Scientist: The target is the (S)-ureidoglycine aminohydrolase cupin domain-containing protein from Micrococcaceae.

Target sequence: MTYDIGRLAEAEFQPFPHPADPSKSAGEFAWIRQGKAQFWRGTQDTMPQVAPYPFARAEIIHVIEGAVDIEMPDGEVIHLGVGDVGAFDQNIDTTWTFTFPFTKLSVFPEDDA

Starting minibinder: QSPPERAYAAGVAIVEGLIAQGKSRDEVRDAVREIVDEIRRLARQAPSERLGNEFRAVATFLGPILMLVYLQIEERDRQ

A model of the two together, with the target as the first chain:
């Protein structure tokens, strides 16, 4: 039996390098279980306040700090604040507007099959 | 370069080429999705769980990052 525990206060966040500009990042991440569950956080210094977010994978988001407004392809805007949970299918093209500092837990329920 | 670094570099080159060809944002997004789908396929075919999870980690960030790259290039070229 194996397990992985994420403790936000002890998480070792790493910057995610921006491949077009290595002096920037796309926020910071700390995997709880690699490829499956992570903490991610952004600030005004590490992320644009408005960013495209194509959901490449089905994703469950739990907001821990800050807030985000997610504009859906049909124009509906979904607000997630602290404590809120959203579940999104893959291949949804959205635009996010952050209220920084922003921290989320993301879980990717997708299986290999 | 590590395999994840090669995937990001290849993705950036593809996005740059599509922009140079005059492709729309929607066409770039669709191409990015295809790249990510290939990474997810590699994760399913990986010979070990560790390697599969490395591909899944790449797939998590690759799409959003490449679309940020697209917007940065579009802003630069518009000036």
């Amino acid at each position: 039996m194996t397990y992985d525990i994420g403790r936000l206060a002890e998480a070792e966040f790493q910057p995610f390098p921006h491949p077009a500009d290595p002096s920037k990042s796309a926020g910071e991440f700390a995997w709880i279980r690699q490829g499956k569950a992570q903490f991610w956080r952004g600030t005004q210094d590490t992320m644009p306040q408005v960013a495209p977010y194509p959901f490449a994978r089905a994703e469950i988001i739990h907001v821990i700090e800050g807030a985000v407004d997610i504009e859906m392809p049909d124009g509906e805007v979904i607000h997630l604040g602290v404590g809120d949970v959203g579940a999104f299918d893959q291949n949804i093209d959205t635009t996010w507007t952050f209220t920084f500092p922003f921290t989320k837990l993301s879980v990717f329920p997708e299986d290999d099959a | 370069q590590s395999p994840p670094e090669r995937a990001y570099a290849a993705g950036v080159a593809i996005v740059e080429g599509l922009i140079a060809q005059g492709k729309s944002r929607d066409e770039v997004r669709d191409a990015v999705r295809e790249i990510v789908d290939e990474i997810r396929r590699l994760a399913r075919q990986a010979p070990s769980e560790r390697l599969g999870n490395e591909f899944r980690a790449v797939a998590t960030f690759l799409g959003p990052i490449l679309m940020l790259v697209y917007l940065q290039i579009e802003e630069r070229d518009r000036q």

All the structures and binding effects we discuss are computed, not measured.

Could you help me understand the effect of Phe61→Leu, in the binder's helix 3, on target recognition?

Colleague: Phe61 rests against the target's Phe16, Phe29 and Trp31. Predicted recognition looks essentially the same, so the start remains the running best. Leucine loses Trp31 but keeps both phenylalanines, which apparently suffices.

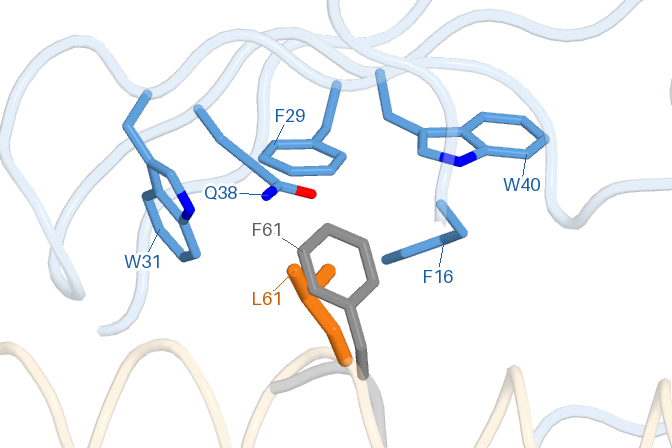
Phe61→Leu, with the old side chain gray, the new one orange, and target residues including Phe16, Phe29 and Trp31 blue. These views use one predicted model apiece and draw its polar contacts as dashes; the text counts only contacts that most of the models share.

Scientist: Any binding penalty from Asn53→Leu?

Colleague: Asn53, in helix 3, touches the target's Gln34. Yes, a penalty is predicted, and the mutation is dropped. The mutant has no reliable modelled pose, so contacts can't tell us why.

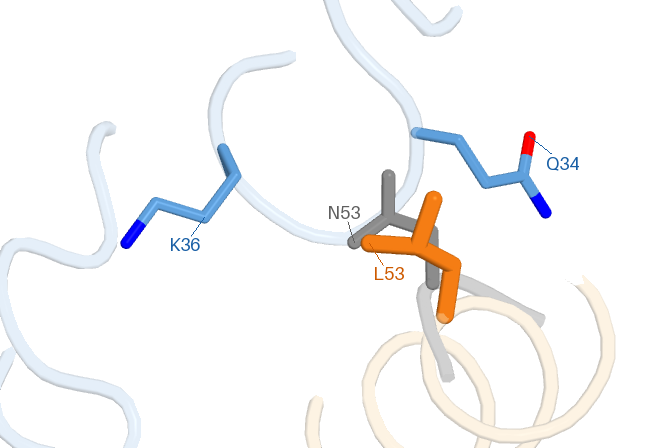
Asn53→Leu beside target Gln34 and Lys36.

Scientist: How does Tyr70→Pro alter the way the binder recognises the target?

Colleague: Tyr70, late in helix 3, has no lasting contact with the target. Predicted recognition improves greatly, making this the running best. Pro70 meets the target's Pro52, and the binder shifts. Its Arg33 gains a hydrogen bond to the target's Pro54 backbone, and its Glu49 a salt bridge to target Lys36, while some helix 3 packing is lost or exchanged. Proline often bends helices, so the benefit may come from reseating the binder.

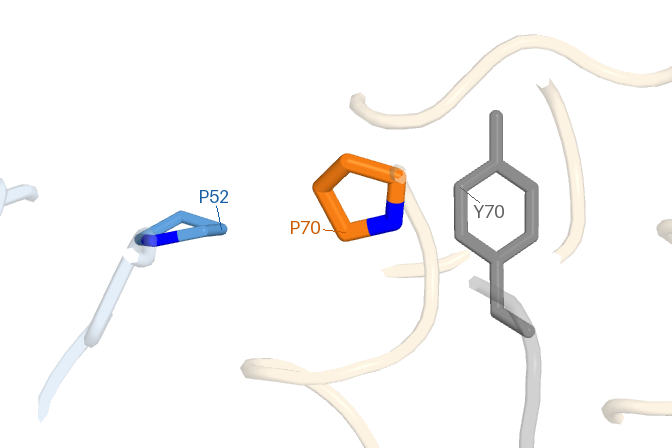
Tyr70→Pro near target Pro52, with the old binder superimposed on the new pose.

Scientist: I wonder what Leu66→Lys does to recognition.

Colleague: Leu66, in helix 3, now lies against the target's Pro54. Recognition suffers in the prediction, so leucine stays. Lysine touches target Pro19 instead, the pose moves, and the binder's Arg33 loses hydrogen bonds to target Pro54 and Asn91. A charged group probably suits the nonpolar Pro54 ring poorly.

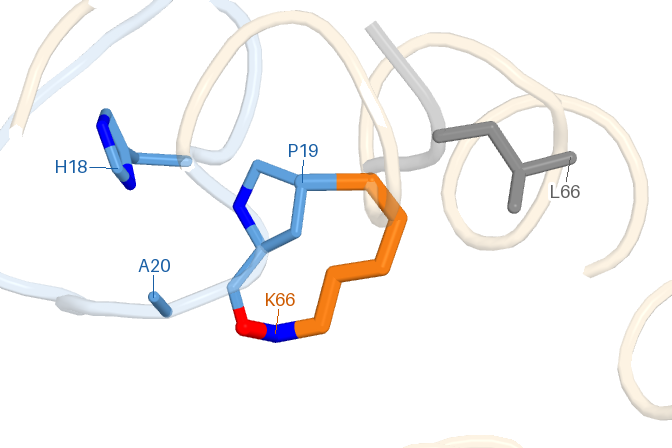
Leu66→Lys near target His18, Pro19 and Ala20, with the old binder superimposed on the new pose.

Scientist: Does Arg25→Tyr carry a binding penalty?

Colleague: Arg25, in helix 2, only grazes the target's Pro52. No penalty; it's a large predicted bonus, and the new running best. Tyr25 settles against that proline, and the binder's Leu68 reaches target Lys24. Aromatic rings stack well on proline, a likely reason for the gain.

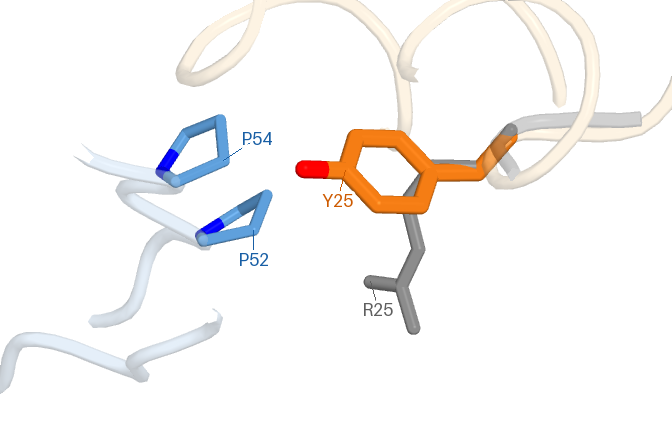
Arg25→Tyr beside target Pro52 and Pro54.

Scientist: How does Arg33→Phe + Asn53→Asp alter recognition?

Colleague: Arg33, in helix 2, hydrogen-bonds to the target's Pro54 and Asn91 and forms a salt bridge with its Asp93. Asn53 brushes the target's Gln34, Gly35 and Lys36. Predicted recognition worsens, and neither mutation is kept. Phe33 touches target Pro54, Ala56 and Asn91 without those polar bonds. Asp53 pairs with target Lys36 but sits near the like-charged Glu110. Losing arginine's network is a plausible cost, though either mutation could contribute.

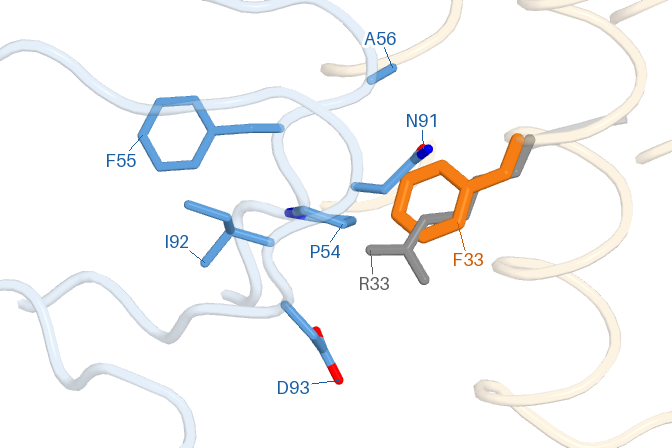
Arg33→Phe among target Pro54, Ala56, Asn91 and Asp93.

Scientist: Could you explain the effect of Glu54→Lys + Ala57→Pro on recognition?

Colleague: Both are in helix 3, where Glu54 skims the target's Gln34 and Ala57 sits on its Trp31. Predicted recognition suffers badly, so the running best stands. Lys54 finds no stable partner, while Pro57 touches target Trp31, Gln34 and Gly35. The binder loses contacts with target Lys24, and the backbone hydrogen bond between its Arg56 and target Arg57. Proline may distort this stretch of helix, but the charge reversal could also matter.

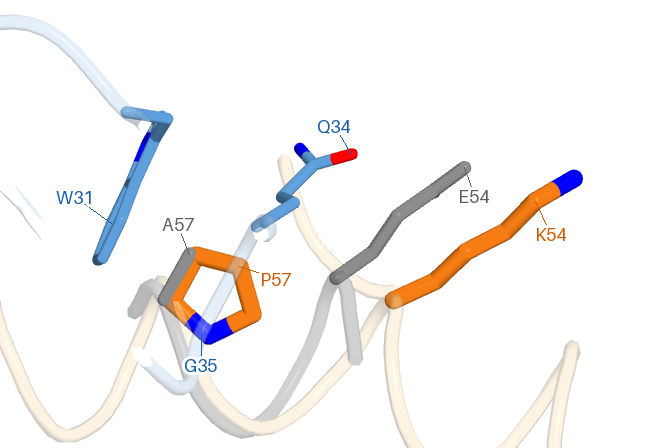
Glu54→Lys + Ala57→Pro near target Trp31, Gln34 and Gly35.

Scientist: Any binding penalty from Glu16→Asp + Tyr25→Gln?

Colleague: Glu16, in helix 1, hydrogen-bonds to the target's His18 and pairs with its Lys24, while Tyr25 covers its Pro52. Yes, there's a computed penalty, and both are discarded. Asp16 hardly reaches His18, and Gln25 hardly reaches Pro52. The shorter acid, the missing ring or both may be responsible.

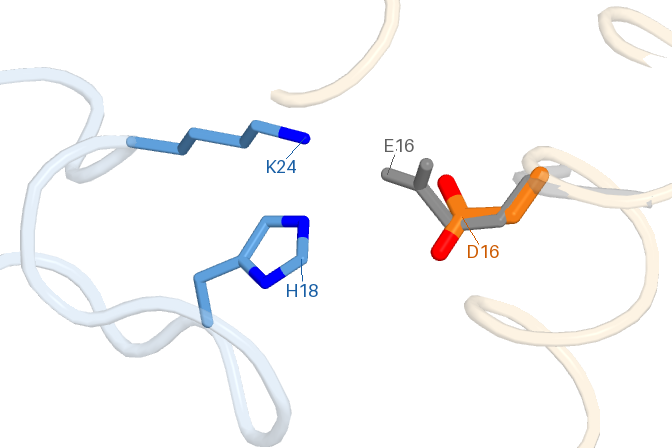
Glu16→Asp beside target His18 and Lys24.

Scientist: How does Leu66→His change recognition?

Colleague: Leu66 still leans on the target's Pro54. Modelled recognition worsens, so leucine is retained. Histidine keeps that contact, though the binder's Leu68 loses target Lys24. Together with the lysine mutant, this suggests that position 66 prefers a nonpolar side chain.

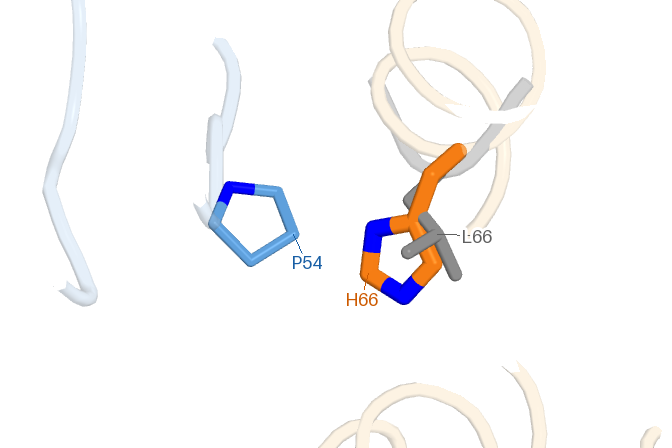
Leu66→His against target Pro54.

Scientist: I wonder how Phe61→Leu + Pro70→Val affects recognition.

Colleague: Phe61 now contacts the target's Phe16, Pro17, Phe29 and Trp31, and Pro70 its Pro52. Recognition is predicted to suffer, and the pair is dropped. Both replacements keep those partners, so the contacts offer little explanation. Since Phe61→Leu alone is neutral in the starting design, I suspect the loss of proline's backbone shape, but that comparison involves a different pose.

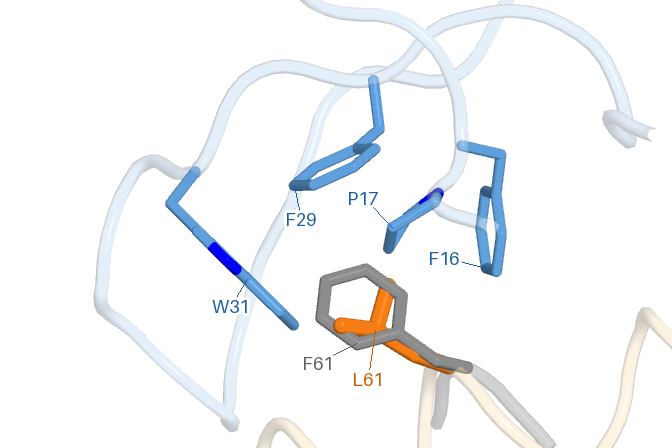
Phe61→Leu among target Phe16, Pro17, Phe29 and Trp31.

Scientist: Is there a binding penalty from Arg40→Ala + Pro64→Ala?

Colleague: Arg40, in helix 2, hydrogen-bonds to the target's Gln90 and forms a salt bridge with its Asp111. Pro64, in helix 3, touches target Phe16. No, it's a predicted bonus, and this becomes the running best. Ala40 makes no persistent contact, Ala64 keeps Phe16, and the binder's Arg56 is no longer close to the like-charged target Lys36. Alanine's preference for helices or the reduced repulsion may outweigh the lost bonds, but neither mutation can be credited alone.

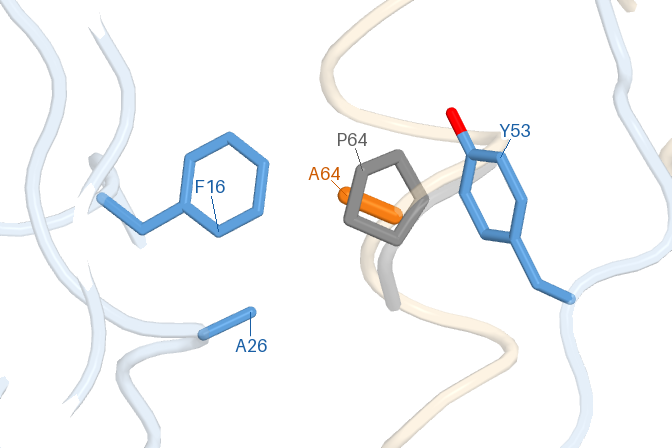
Pro64→Ala near target Phe16, Ala26 and Tyr53.

Scientist: How does Leu71→Ile alter recognition?

Colleague: Leu71, in helix 3, meets the target's Pro48. Predicted recognition is about unchanged, so leucine stays. Isoleucine makes the same contact, probably because it offers a similar nonpolar surface.

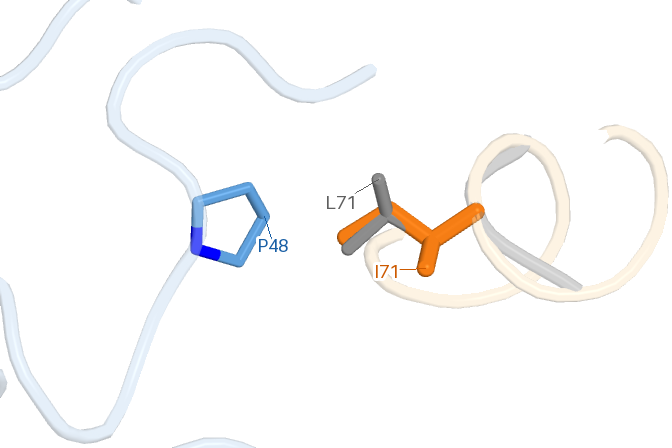
Leu71→Ile beside target Pro48.

Scientist: Help me understand what Val12→Asp does to recognition.

Colleague: Val12, in helix 1, rests on the target's Pro19. Computed recognition looks essentially the same, and valine stays. Aspartate keeps that contact and hydrogen-bonds to the target's Ala20 backbone. The new bond may just repay the cost of drawing a charge partly out of water.

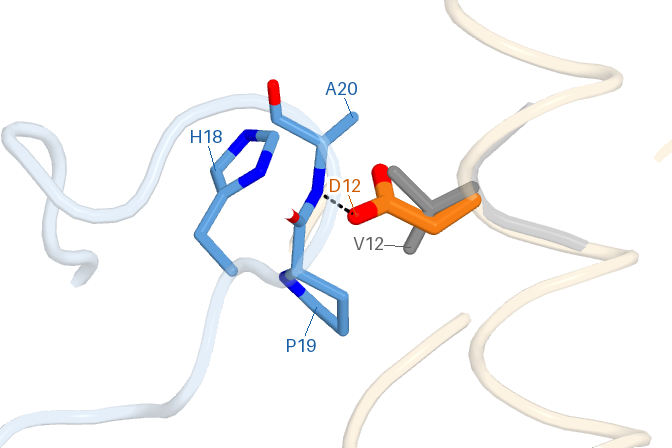
Val12→Asp near target His18, Pro19 and Ala20.

Scientist: Any binding penalty from Tyr8→Ser?

Colleague: Tyr8, also in helix 1, lies against the target's Pro17 and Pro19 and hydrogen-bonds to the Pro17 backbone. No penalty is predicted, and no bonus either, so the running best holds. Serine maintains none of those contacts, which suggests they add little overall.

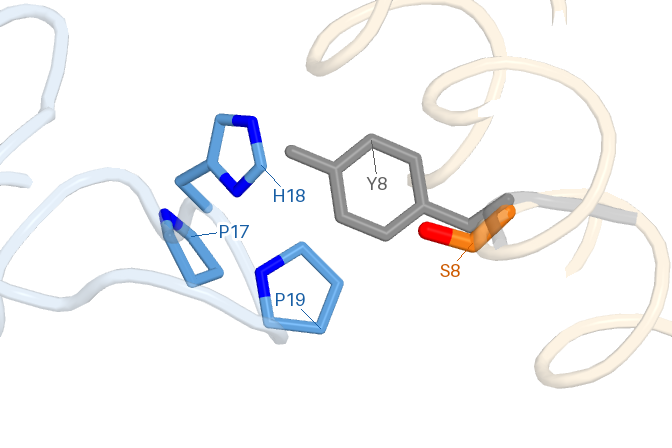
Tyr8→Ser near target Pro17, His18 and Pro19.

Scientist: How does Ala59→Ser + Leu71→Met alter recognition?

Colleague: In helix 3, Ala59 touches the target's Arg57, and Leu71 its Pro48. Modelled recognition is much the same, and neither is carried forward. Both replacements keep their partners, probably because serine is still small and methionine still nonpolar.

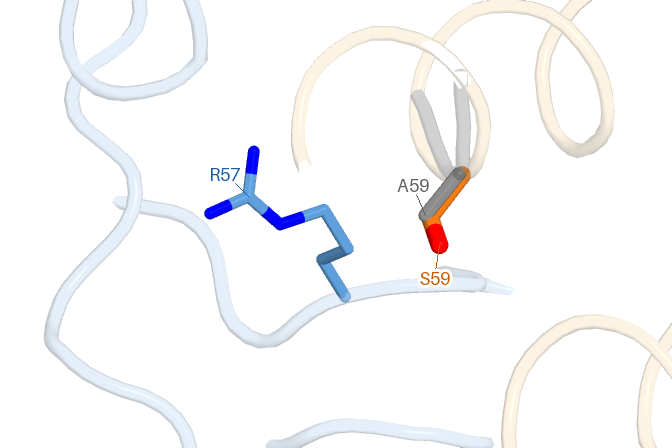
Ala59→Ser beside target Arg57.

Scientist: I wonder what effect Arg56→Tyr has on recognition.

Colleague: Arg56, in helix 3, touches the target's Gly35 and pairs with its Glu110. It also has a backbone hydrogen bond with target Arg57, whose positive charge lies close to its own. Predicted recognition looks essentially the same, so arginine stays. Tyrosine keeps the backbone bond and spreads across target Gly35, Lys36, Arg57 and Glu110. The Glu110 salt bridge goes, as does the one from binder Glu49 to target Lys36. Added packing and less repulsion may balance those losses.

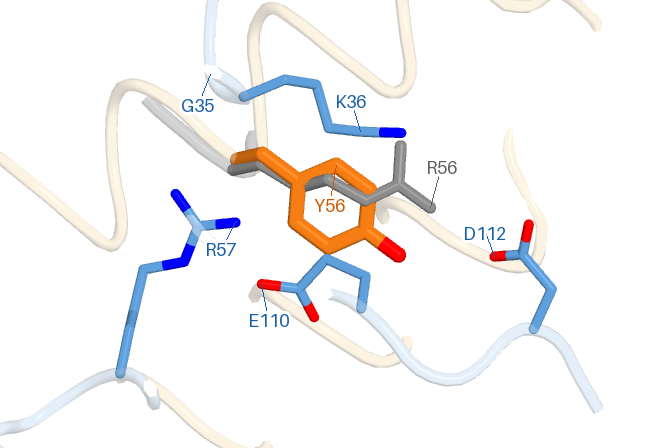
Arg56→Tyr among target Gly35, Lys36, Arg57 and Glu110.

Scientist: Any binding penalty from Asn53→Asp + Phe61→Gln?

Colleague: Asn53 now touches the target's Lys36, and Phe61 its Phe16, Pro17, Phe29 and Trp31. Neither penalty nor bonus is predicted, so the running best stands. Asp53 gains a salt bridge with Lys36, while Gln61 keeps only Phe16, so a gain may offset a loss. This also hints that Arg33→Phe is the costly half of the earlier pair with Asn53→Asp.

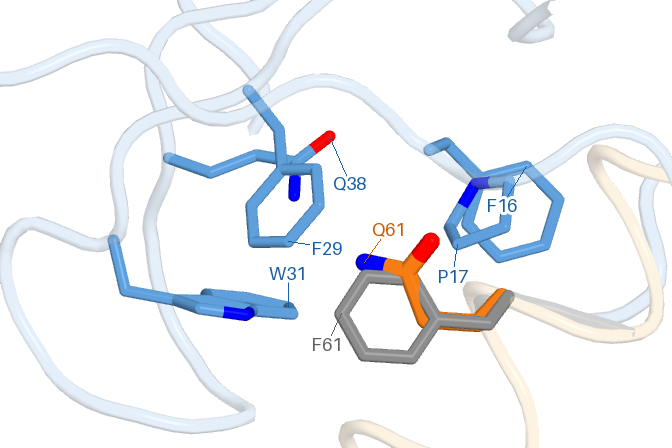
Phe61→Gln near target Phe16, Pro17, Phe29 and Trp31.

Scientist: Which design ranks best overall?

Colleague: The one carrying Arg25→Tyr + Arg40→Ala + Pro64→Ala + Tyr70→Pro. Its predicted binding is far better than the start's, and its interface is modelled with confidence.

Its sequence is: QSPPERAYAAGVAIVEGLIAQGKSYDEVRDAVREIVDEIARLARQAPSERLGNEFRAVATFLGAILMLVPLQIEERDRQ

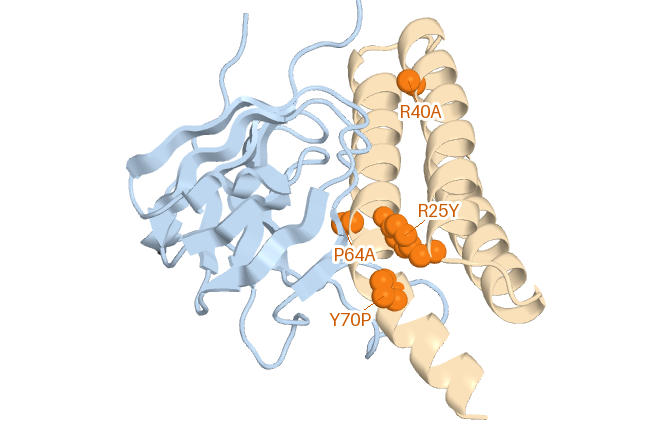
The final complex, with the target pale blue, the binder pale orange, and side chains that differ from the start as orange spheres.

Scientist: What does this target want from a binder?

Colleague: The predictions favor nonpolar cover for the target's prolines. The large gains come from the binder's Tyr25 and Pro70, both against target Pro52, and its Leu66 on target Pro54 ranks above lysine or histidine. They also appear to favor arginine at binder position 33, bonding to the target's Pro54 backbone, Asn91 and Asp93. Along helix 3, Ala57, Thr60, Phe61, Ala64 and Met67 cover the target's aromatic residues, although no mutant probes positions 60 or 67. Alanines at binder positions 40 and 64 are favored as a pair.

Binder positions 8, 12, 56, 59 and 71 tolerate the replacements tried, as does 61 in some settings, so extra contacts needn't improve predicted binding. The predictions argue against polar or charged side chains at 66 and leucine at 53. With less certainty, because the mutations come in pairs, they also disfavor proline at 57 with lysine at 54, shortening Glu16 while removing the Tyr25 ring, and giving up Arg33 or Pro70.